The surface this nanobody covered on UlaD, a bacterial 3-keto-L-gulonate-6-phosphate decarboxylase, lay near the end of the target chain. There, a short hydrophobic strand and the neighbouring helices offered exposed backbone, greasy side chains and several positive charges.

Target sequence: MAKEFNGDVQIELTGYWTWEQAQQWRDAGIQQVVYHRSRDAQAAGVAWGEADITAIKRLSDMGFKVTVTGGLALEDLPLFKGIPIHVFIAGRSIRDAESPVEAARQFKRSIAQLWG

Starting nanobody: QLQLVESGGGLVQAGGSMRLSCAASGTWSDDVMGWHRQAPGKQRELVARIFEDEMYYDDSVKGRFTISRDNTKNTVYLQMNSLKVEDTAVYYCAALYFDEDEEILVPMDYWGQGTQVTVSS

A model of the two together, with the target as the first chain:
């Protein structure tokens, strides 16, 4: 269920949500969701897939501001082109990189090229 | 938090020059900033973008427009030379936001109000 952080209400999507629930959240005035690639997919090395992209597009079309996270790598960013993603959380891809500064630069460059 | 204010637009004769400014307010300065334009009845299009010392220009403005940045003033400039009637548009400044503490990136979602550039023949 949603929790309020810093005055903003976000729903973090788990593997147990439904589209009916998402509509109920929109009807209740929830504006933001956080879409995670599942921990099972991350652990198994399964890339972001068409199902993820389709779900994210649908959430965006419903009017949610969508944050994307969960093992997001630089090479994944082109998959989201054309979707008005609200926030990308790169997390470990920047923090744990050999050079976090260079990794951040590469993320910024890619986003600028794709959405700029 | 981040606020962008464009200035410098107005009326200019074809062949003339004009300099647009985009001032970013606040203590937070993004590395990626750009200029877009929208002519009447057309879609907004990217004109120029600057990221550190890397610049991108749309083919229609290469050799005529120059983007530059003054980090001491948190200001990005677009110098427009050899202006053509087809450069007439509302010019918008945009910026990417990066929070290094949380490793989050907000795509080019910060836009100014725009400044009108009209090039007369």
């Amino acid at each position: 269920m949603a929790k309020e952080f810093n005055g903003d209400v976000q729903i973090e999507l788990t593997g147990y949500w439904t589209w009916e629930q998402a509509q109920q959240w929109r009807d209740a005035g929830i504006q933001q969701v956080v879409y995670h690639r599942s921990r099972d997919a991350q652990a198994a090395g399964v890339a972001w897939g068409e199902a993820d992209i389709t779900a994210i597009k649908r959430l965006s079309d419903m009017g949610f501001k969508v944050t994307v996270t969960g093992g997001l790598a630089l090479e994944d960013l082109p998959l989201f082109k054309g979707i008005p993603i609200h926030v990308f959380i790169a997390g470990r891809s920047i923090r744990d990189a050999e050079s976090p500064v260079e990794a951040a630069r590469q993320f910024k460059r890619s986003i600028a090229q794709l959405w700029g | 938090q981040l606020q962008l204010v464009e200035s410098g637009g107005g009326l200019v004769q074809a062949g003339g020059s004009m300099r647009l400014s985009c001032a970013a307010s606040g203590t937070w300065s993004d590395d990626v900033m750009g200029w877009h334009r929208q002519a009447p009845g057309k879609q907004r299009e990217l004109v120029a973008r600057i990221f550190e010392d890397e610049m991108y220009y749309d083919d229609s403005v290469k050799g005529r427009f120059t983007i530059s940045r003054d980090n001491t003033k948190n200001t990005v400039y677009l110098q427009m030379n050899s202006l053509k009637v087809e450069d007439t548009a509302v010019y918008y400044c945009a910026a990417l936001y990066f929070d290094e503490d949380e490793e989050i990136l907000v795509p080019m979602d910060y836009w100014g109000q725009g400044t009108q550039v009209t090039v007369s023949s």

All structures and binding outcomes here came from computation, not from experiments. In each trial, a script made one or more changes to the reference, meaning the best design so far, and the variant was ranked against it.

## Trial 1: F51->Y

Predicted affinity decreased with F51->Y in the binder's CDR2. The phenylalanine had rested against target R105, K108 and R109, whose long side chains offer a ring some nonpolar surface. Tyrosine adds only a hydroxyl, but the variant could not be placed reliably, so the cause remained unclear.

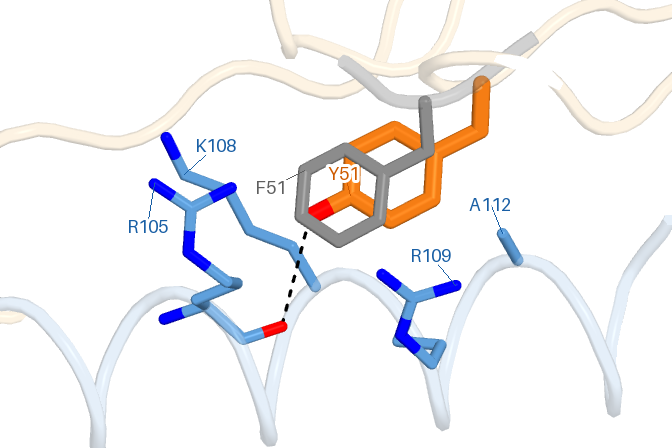
F51->Y near target R105, K108, R109 and A112, with the old side chain gray, the new one orange and target residues blue. Throughout, dashed lines are the polar contacts of just the one model drawn; the text goes by what most predictions agree on, which may be fewer bonds.

## Trial 2: W28->I and Y97->S

Together, W28->I in CDR1 and Y97->S in CDR3 increased predicted affinity, and this variant became the reference. Neither position held a steady contact with the target before or after. Elsewhere, binder E100 gained a salt bridge to target K108, binder F98 traded target I94 for I111, and binder L96 moved from target K108 and I111 to A112. Removing one or both bulky rings may have let the loops settle differently.

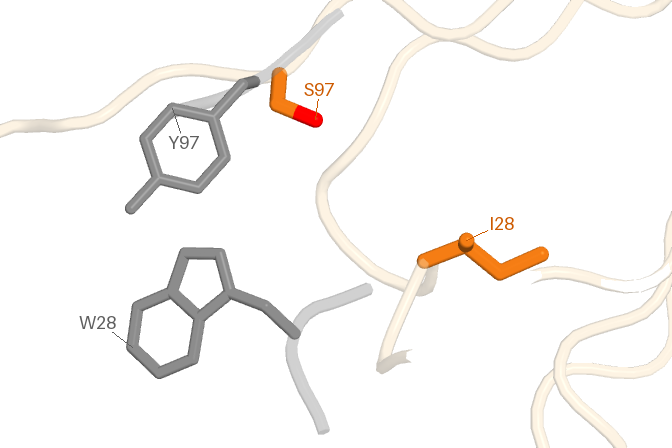
W28->I and Y97->S, with the old binder laid onto the new pose and no target residue close enough to draw.

## Trial 3: F51->K, E100->D and V106->N

Combining F51->K in CDR2 with E100->D and V106->N in CDR3 decreased predicted affinity sharply. The original residues had met target R109, K108 and V87, respectively, and no dependable pose emerged for their replacements. Each change had a possible cost: lysine brought positive charge to a positive patch, aspartate shortened a salt-bridging arm, and asparagine made a greasy contact polar.

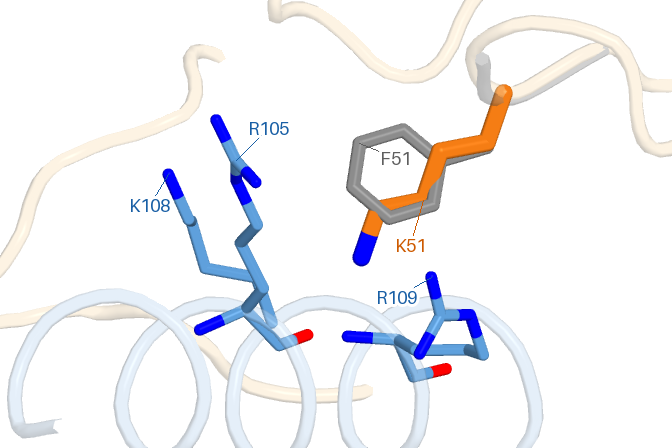
F51->K laid onto the earlier pose, beside target R105, K108 and R109.

## Trial 4: E103->K

The CDR3 charge reversal E103->K decreased predicted affinity. Glutamate had formed a salt bridge with target R95, touched G91 and made a backbone hydrogen bond to A90. The variant's placement was uncertain, but repulsion between lysine and that arginine was a plausible explanation.

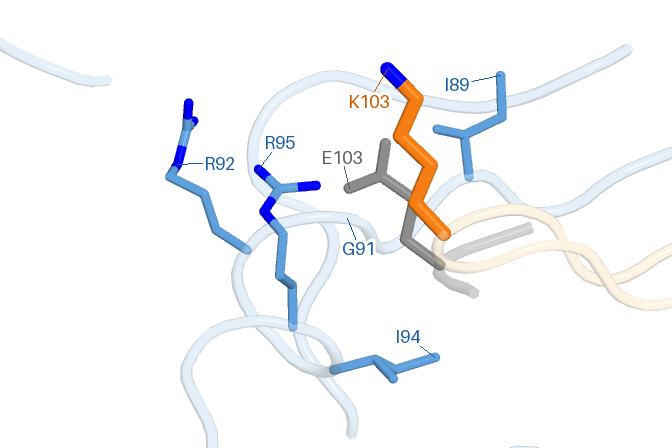
E103->K among target I89, G91, R92, I94 and R95.

## Trial 5: F98->Y, E100->Y and L105->E

F98->Y, E100->Y and L105->E, all in CDR3, brought a large decrease in predicted affinity. In the reference, binder F98 lay against target K108 and I111, and binder E100 paired with that same lysine. Binder L105 touched target F107 while bonding to the backbone of F88. With no trustworthy new pose, the likely suspects were the loss of the acid at 100 and a charge in the hydrophobic setting of 105.

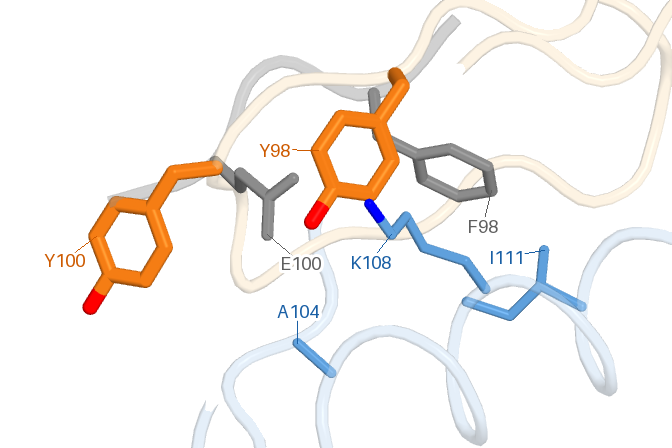
F98->Y and E100->Y laid onto the earlier pose, with target A104, K108 and I111.

## Trial 6: L96->N

On its own, L96->N in CDR3 decreased predicted affinity steeply. Leucine had sat against target A112, whose methyl side chain offers an amide no hydrogen-bonding partner. The variant had no convincing pose, but since the two binder residues are similar in size, the result suggested a need for nonpolar character.

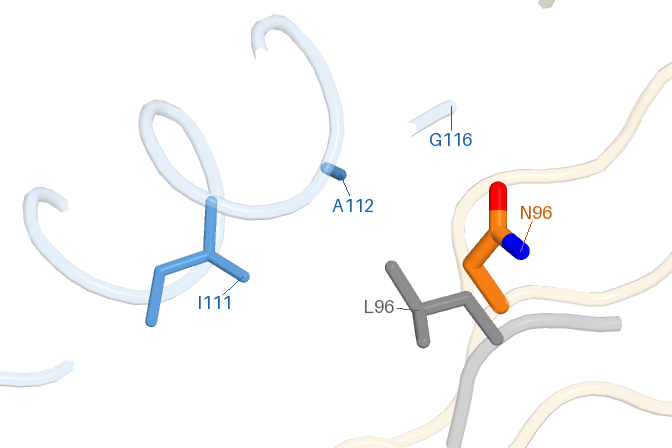
L96->N beside target I111, A112 and G116.

## Trial 7: L105->I

With L105->I in CDR3, predicted affinity increased, and the change was carried forward. Isoleucine kept the backbone hydrogen bond to target F88 and the contact with F107, and also reached I94. It branches closer to the backbone than leucine and favors extended conformations, which may have suited a segment running along the target's strand.

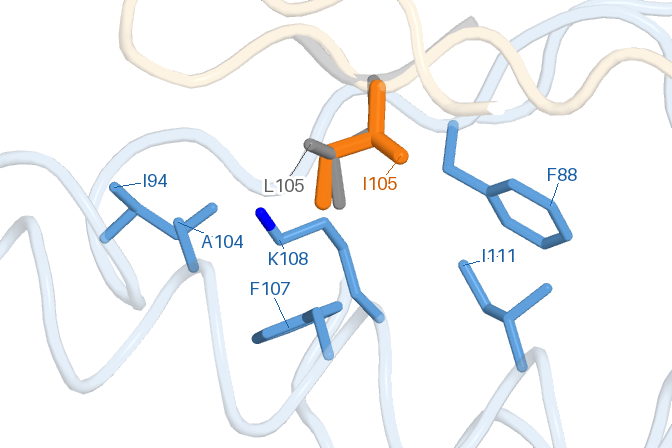
L105->I among target F88, I94, A104, F107, K108 and I111.

## Trial 8: E103->L and V106->L

The CDR3 pair E103->L and V106->L decreased predicted affinity. Binder L103 kept the backbone bond to target A90 and still touched G91 and R95, but could not form the salt bridge. Binder position 106 shifted from target V87 to H86. Gains elsewhere, including a hydrogen bond from binder R49 to the backbone of target A112, did not compensate. The missing charge pair was a reasonable suspect, though it was not isolated here.

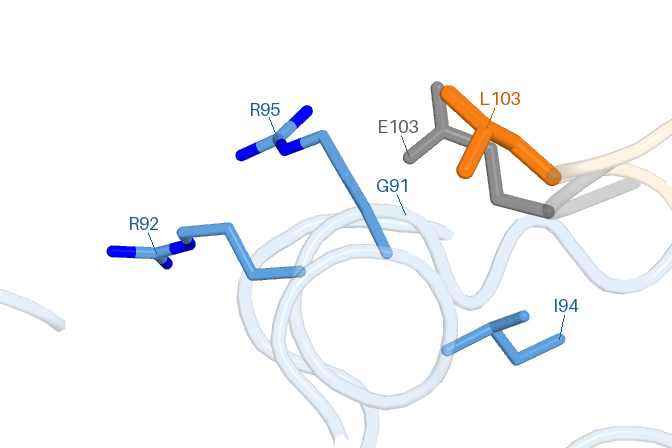
E103->L beside target G91, R92, I94 and R95.

## Trial 9: F51->D, E102->Y and V106->Q

Combining F51->D in CDR2 with E102->Y and V106->Q in CDR3 increased predicted affinity, and all three entered the reference. Binder Y102 leaned on target R95, whereas the glutamate had only grazed I94. Binder Q106 retained the contact with target V87, while binder D51 gave up the ring's packing on target K108 and R109 and merely brushed A112.

Target W115 also gained contacts with binder V32 and R49, the latter bonding to its backbone. A tyrosine against arginine and a better-covered tryptophan could both have helped, but no single change could be credited.

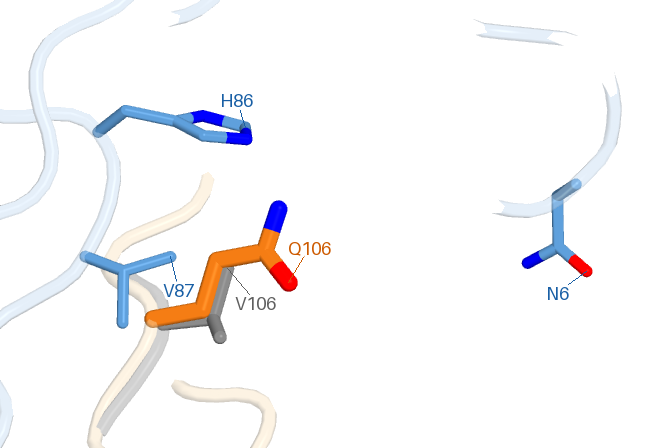
V106->Q near target N6, H86 and V87.

## Trial 10: R49->M and E54->N

After R49->M and E54->N in CDR2, predicted affinity decreased greatly. Binder R49 had lain against target Q113 and W115 and hydrogen bonded to the latter's backbone, whereas binder E54 scarcely reached target Q113. Methionine's side chain cannot donate that bond, making it the likelier cause, although no reliable pose was available to check.

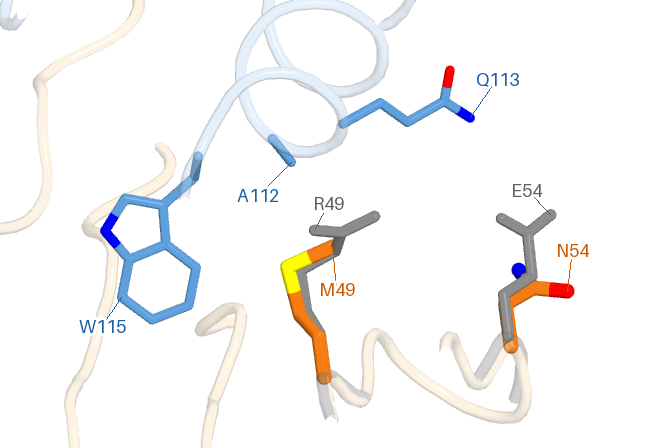
R49->M and E54->N laid onto the earlier pose, with target A112, Q113 and W115.

## Trial 11: E100->V, Y102->D and Q106->V

The CDR3 changes E100->V, Y102->D and Q106->V produced a large decrease in predicted affinity. Binder V100 still touched target K108 but lost the salt bridge, and binder D102 left target R95, only skimming I94. Binder V106 stayed on target V87, while binder V32 and R49 lost their hold on target W115. Several of these losses probably added up.

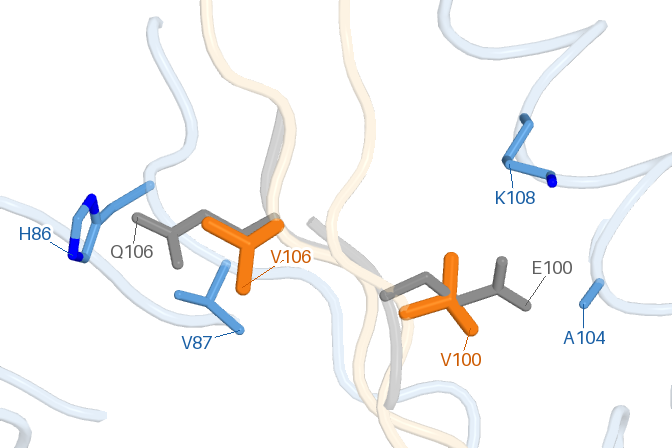
Q106->V and E100->V with target H86, V87, A104 and K108.

## Trial 12: G34->F, A94->W and A95->L

Introducing G34->F in CDR1 with A94->W and A95->L in CDR3 decreased predicted affinity sharply. Binder A94 had nestled against target W115, which the other two small residues touched only lightly. The variant found no clear pose, perhaps because the larger side chains filled the space that the target's tryptophan needed.

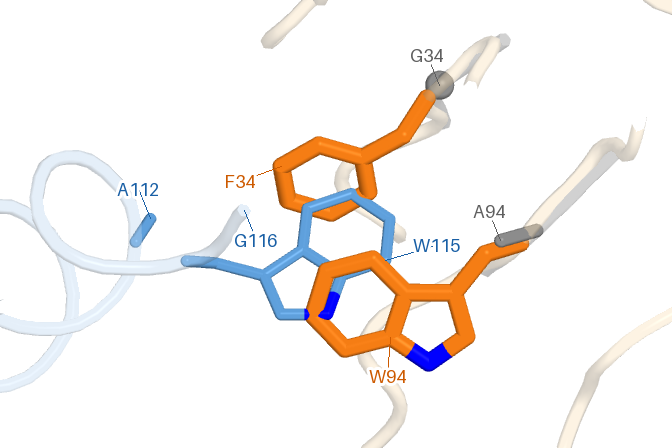
G34->F and A94->W laid onto the earlier pose, near target A112, W115 and G116.

## Trial 13: P107->L and D109->F

P107->L and D109->F, late in CDR3, led to a steep decrease in predicted affinity. Binder P107 had fitted against target F88 and I111, and binder D109 against target W115. Losing proline's rigidity could have loosened the loop, and phenylalanine could have crowded the tryptophan, but the new arrangement was too uncertain to tell.

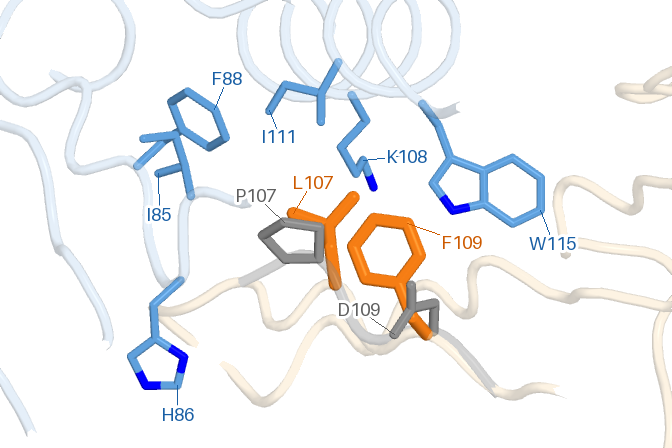
P107->L and D109->F laid onto the earlier pose, with target residues including F88, I111 and W115.

## Trial 14: E103->D

Shortening a CDR3 acid with E103->D left predicted affinity about the same, and the reference kept glutamate. Aspartate preserved the salt bridge to target R95 and the backbone bond to A90. It added a hydrogen bond to the backbone of target G91, while binder R49 lost its bond to target W115. Alongside the lysine and leucine variants, this suggested that charge mattered more here than length.

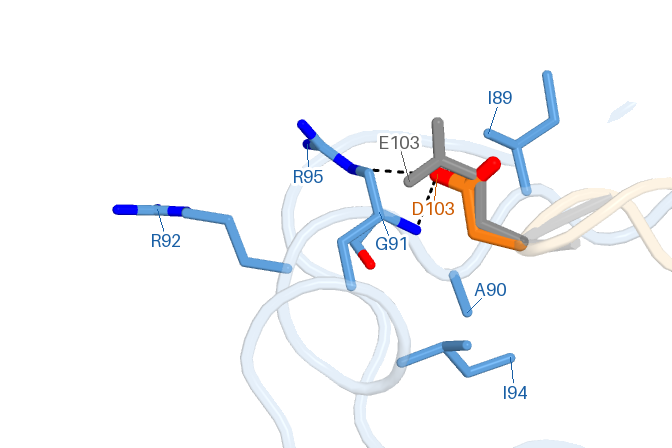
E103->D among target I89, A90, G91, R92, I94 and R95.

## Trial 15: A95->L

Made alone at the base of CDR3, A95->L greatly decreased predicted affinity. Alanine had only a glancing contact with target W115, and the variant could not be positioned reliably, so contacts explained little. Leucine may have disturbed the loop's own packing. This change could have accounted for trial 12, leaving the effects at binder positions 34 and 94 unresolved.

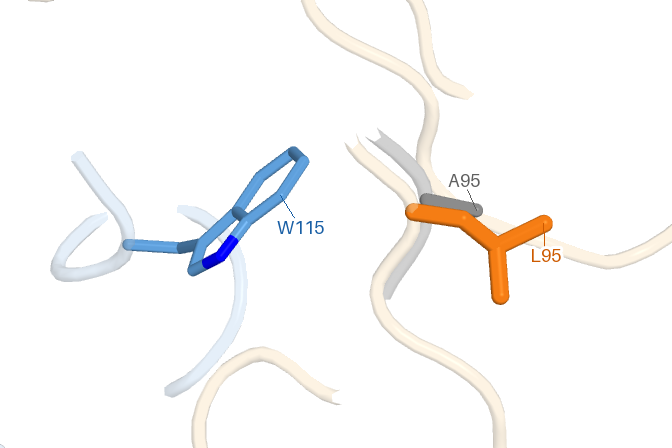
A95->L laid onto the earlier pose, near target W115.

## Trial 16: Y102->D, I105->M and Q106->V

With Y102->D, I105->M and Q106->V in CDR3, predicted affinity decreased by a wide margin. Binder M105 kept the backbone bond to target F88 and the contact with K108, but exchanged F107 for A104 and I111. Binder D102 again lost target R95, while binder V106 remained on target V87. The changes at 102 and 106 were shared with trial 11, which cast suspicion on them without clearing methionine.

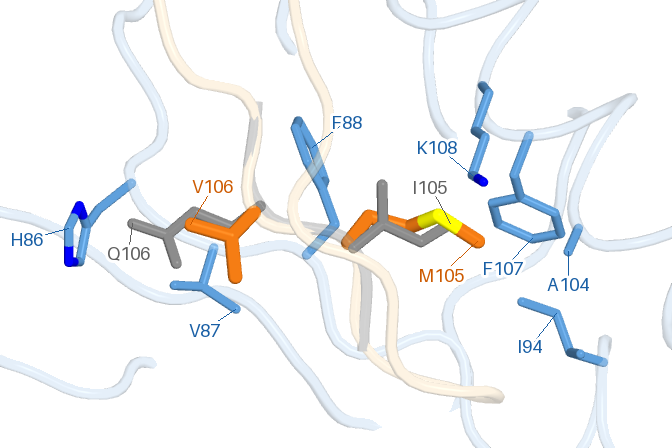
I105->M and Q106->V with target residues including V87, F88, A104, F107 and K108.

## Trial 17: I105->L

Restoring the starting CDR3 residue through I105->L decreased predicted affinity strongly. Isoleucine had pressed against target F107 and K108 while bonding to the backbone of F88, and the leucine variant gave no credible pose. The direction agreed with trial 7, and the larger effect suggested that side-chain shape mattered more in this later background.

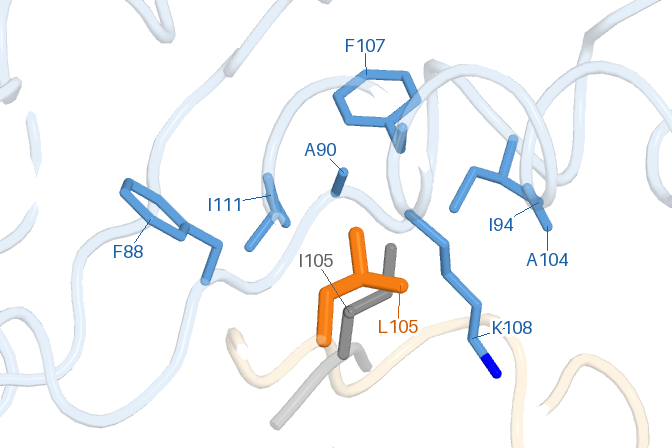
I105->L among target F88, A90, I94, A104, F107, K108 and I111.

## The final design

The best design overall was the variant from trial 9, carrying W28->I, F51->D, Y97->S, E102->Y, L105->I and V106->Q. Its predicted affinity was far above that of the start, and its interface was modelled with moderate confidence.

Final nanobody: QLQLVESGGGLVQAGGSMRLSCAASGTISDDVMGWHRQAPGKQRELVARIDEDEMYYDDSVKGRFTISRDNTKNTVYLQMNSLKVEDTAVYYCAALSFDEDYEIIQPMDYWGQGTQVTVSS

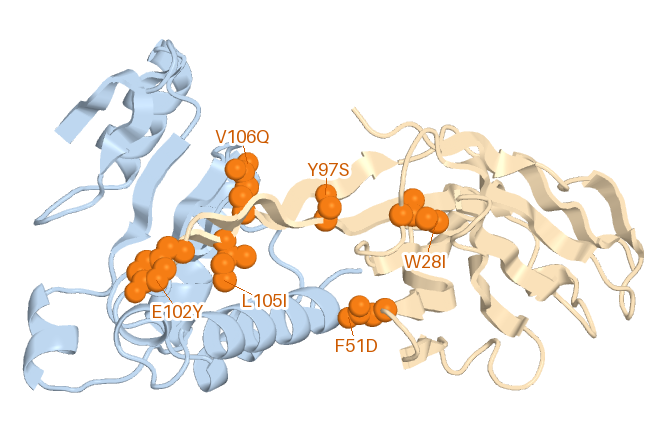
The whole final complex, with the target pale blue, the binder pale orange and side chains that differ from the start as orange spheres.

## What this target wants from a binder

The predictions favored a CDR3 bonded to the backbone of target F88 and A90 through binder positions 105 and 103. Isoleucine was preferred at 105, against target F107, and either acid served at 103, facing target R95. Hydrophobic binder residues L96, F98 and P107 covered target A112, I111 and F88.

Support for an acid at binder 100 facing target K108, tyrosine at 102 against target R95, and arginine at 49 reaching the backbone of target W115 came only from grouped changes. The same was true of binder I28, D51, S97 and Q106.

The predictions argued against lysine at binder 103, asparagine at 96, tyrosine at 51 and leucine at 105. They also favored keeping the binder's small residues near target W115 small, most clearly the alanine at 95.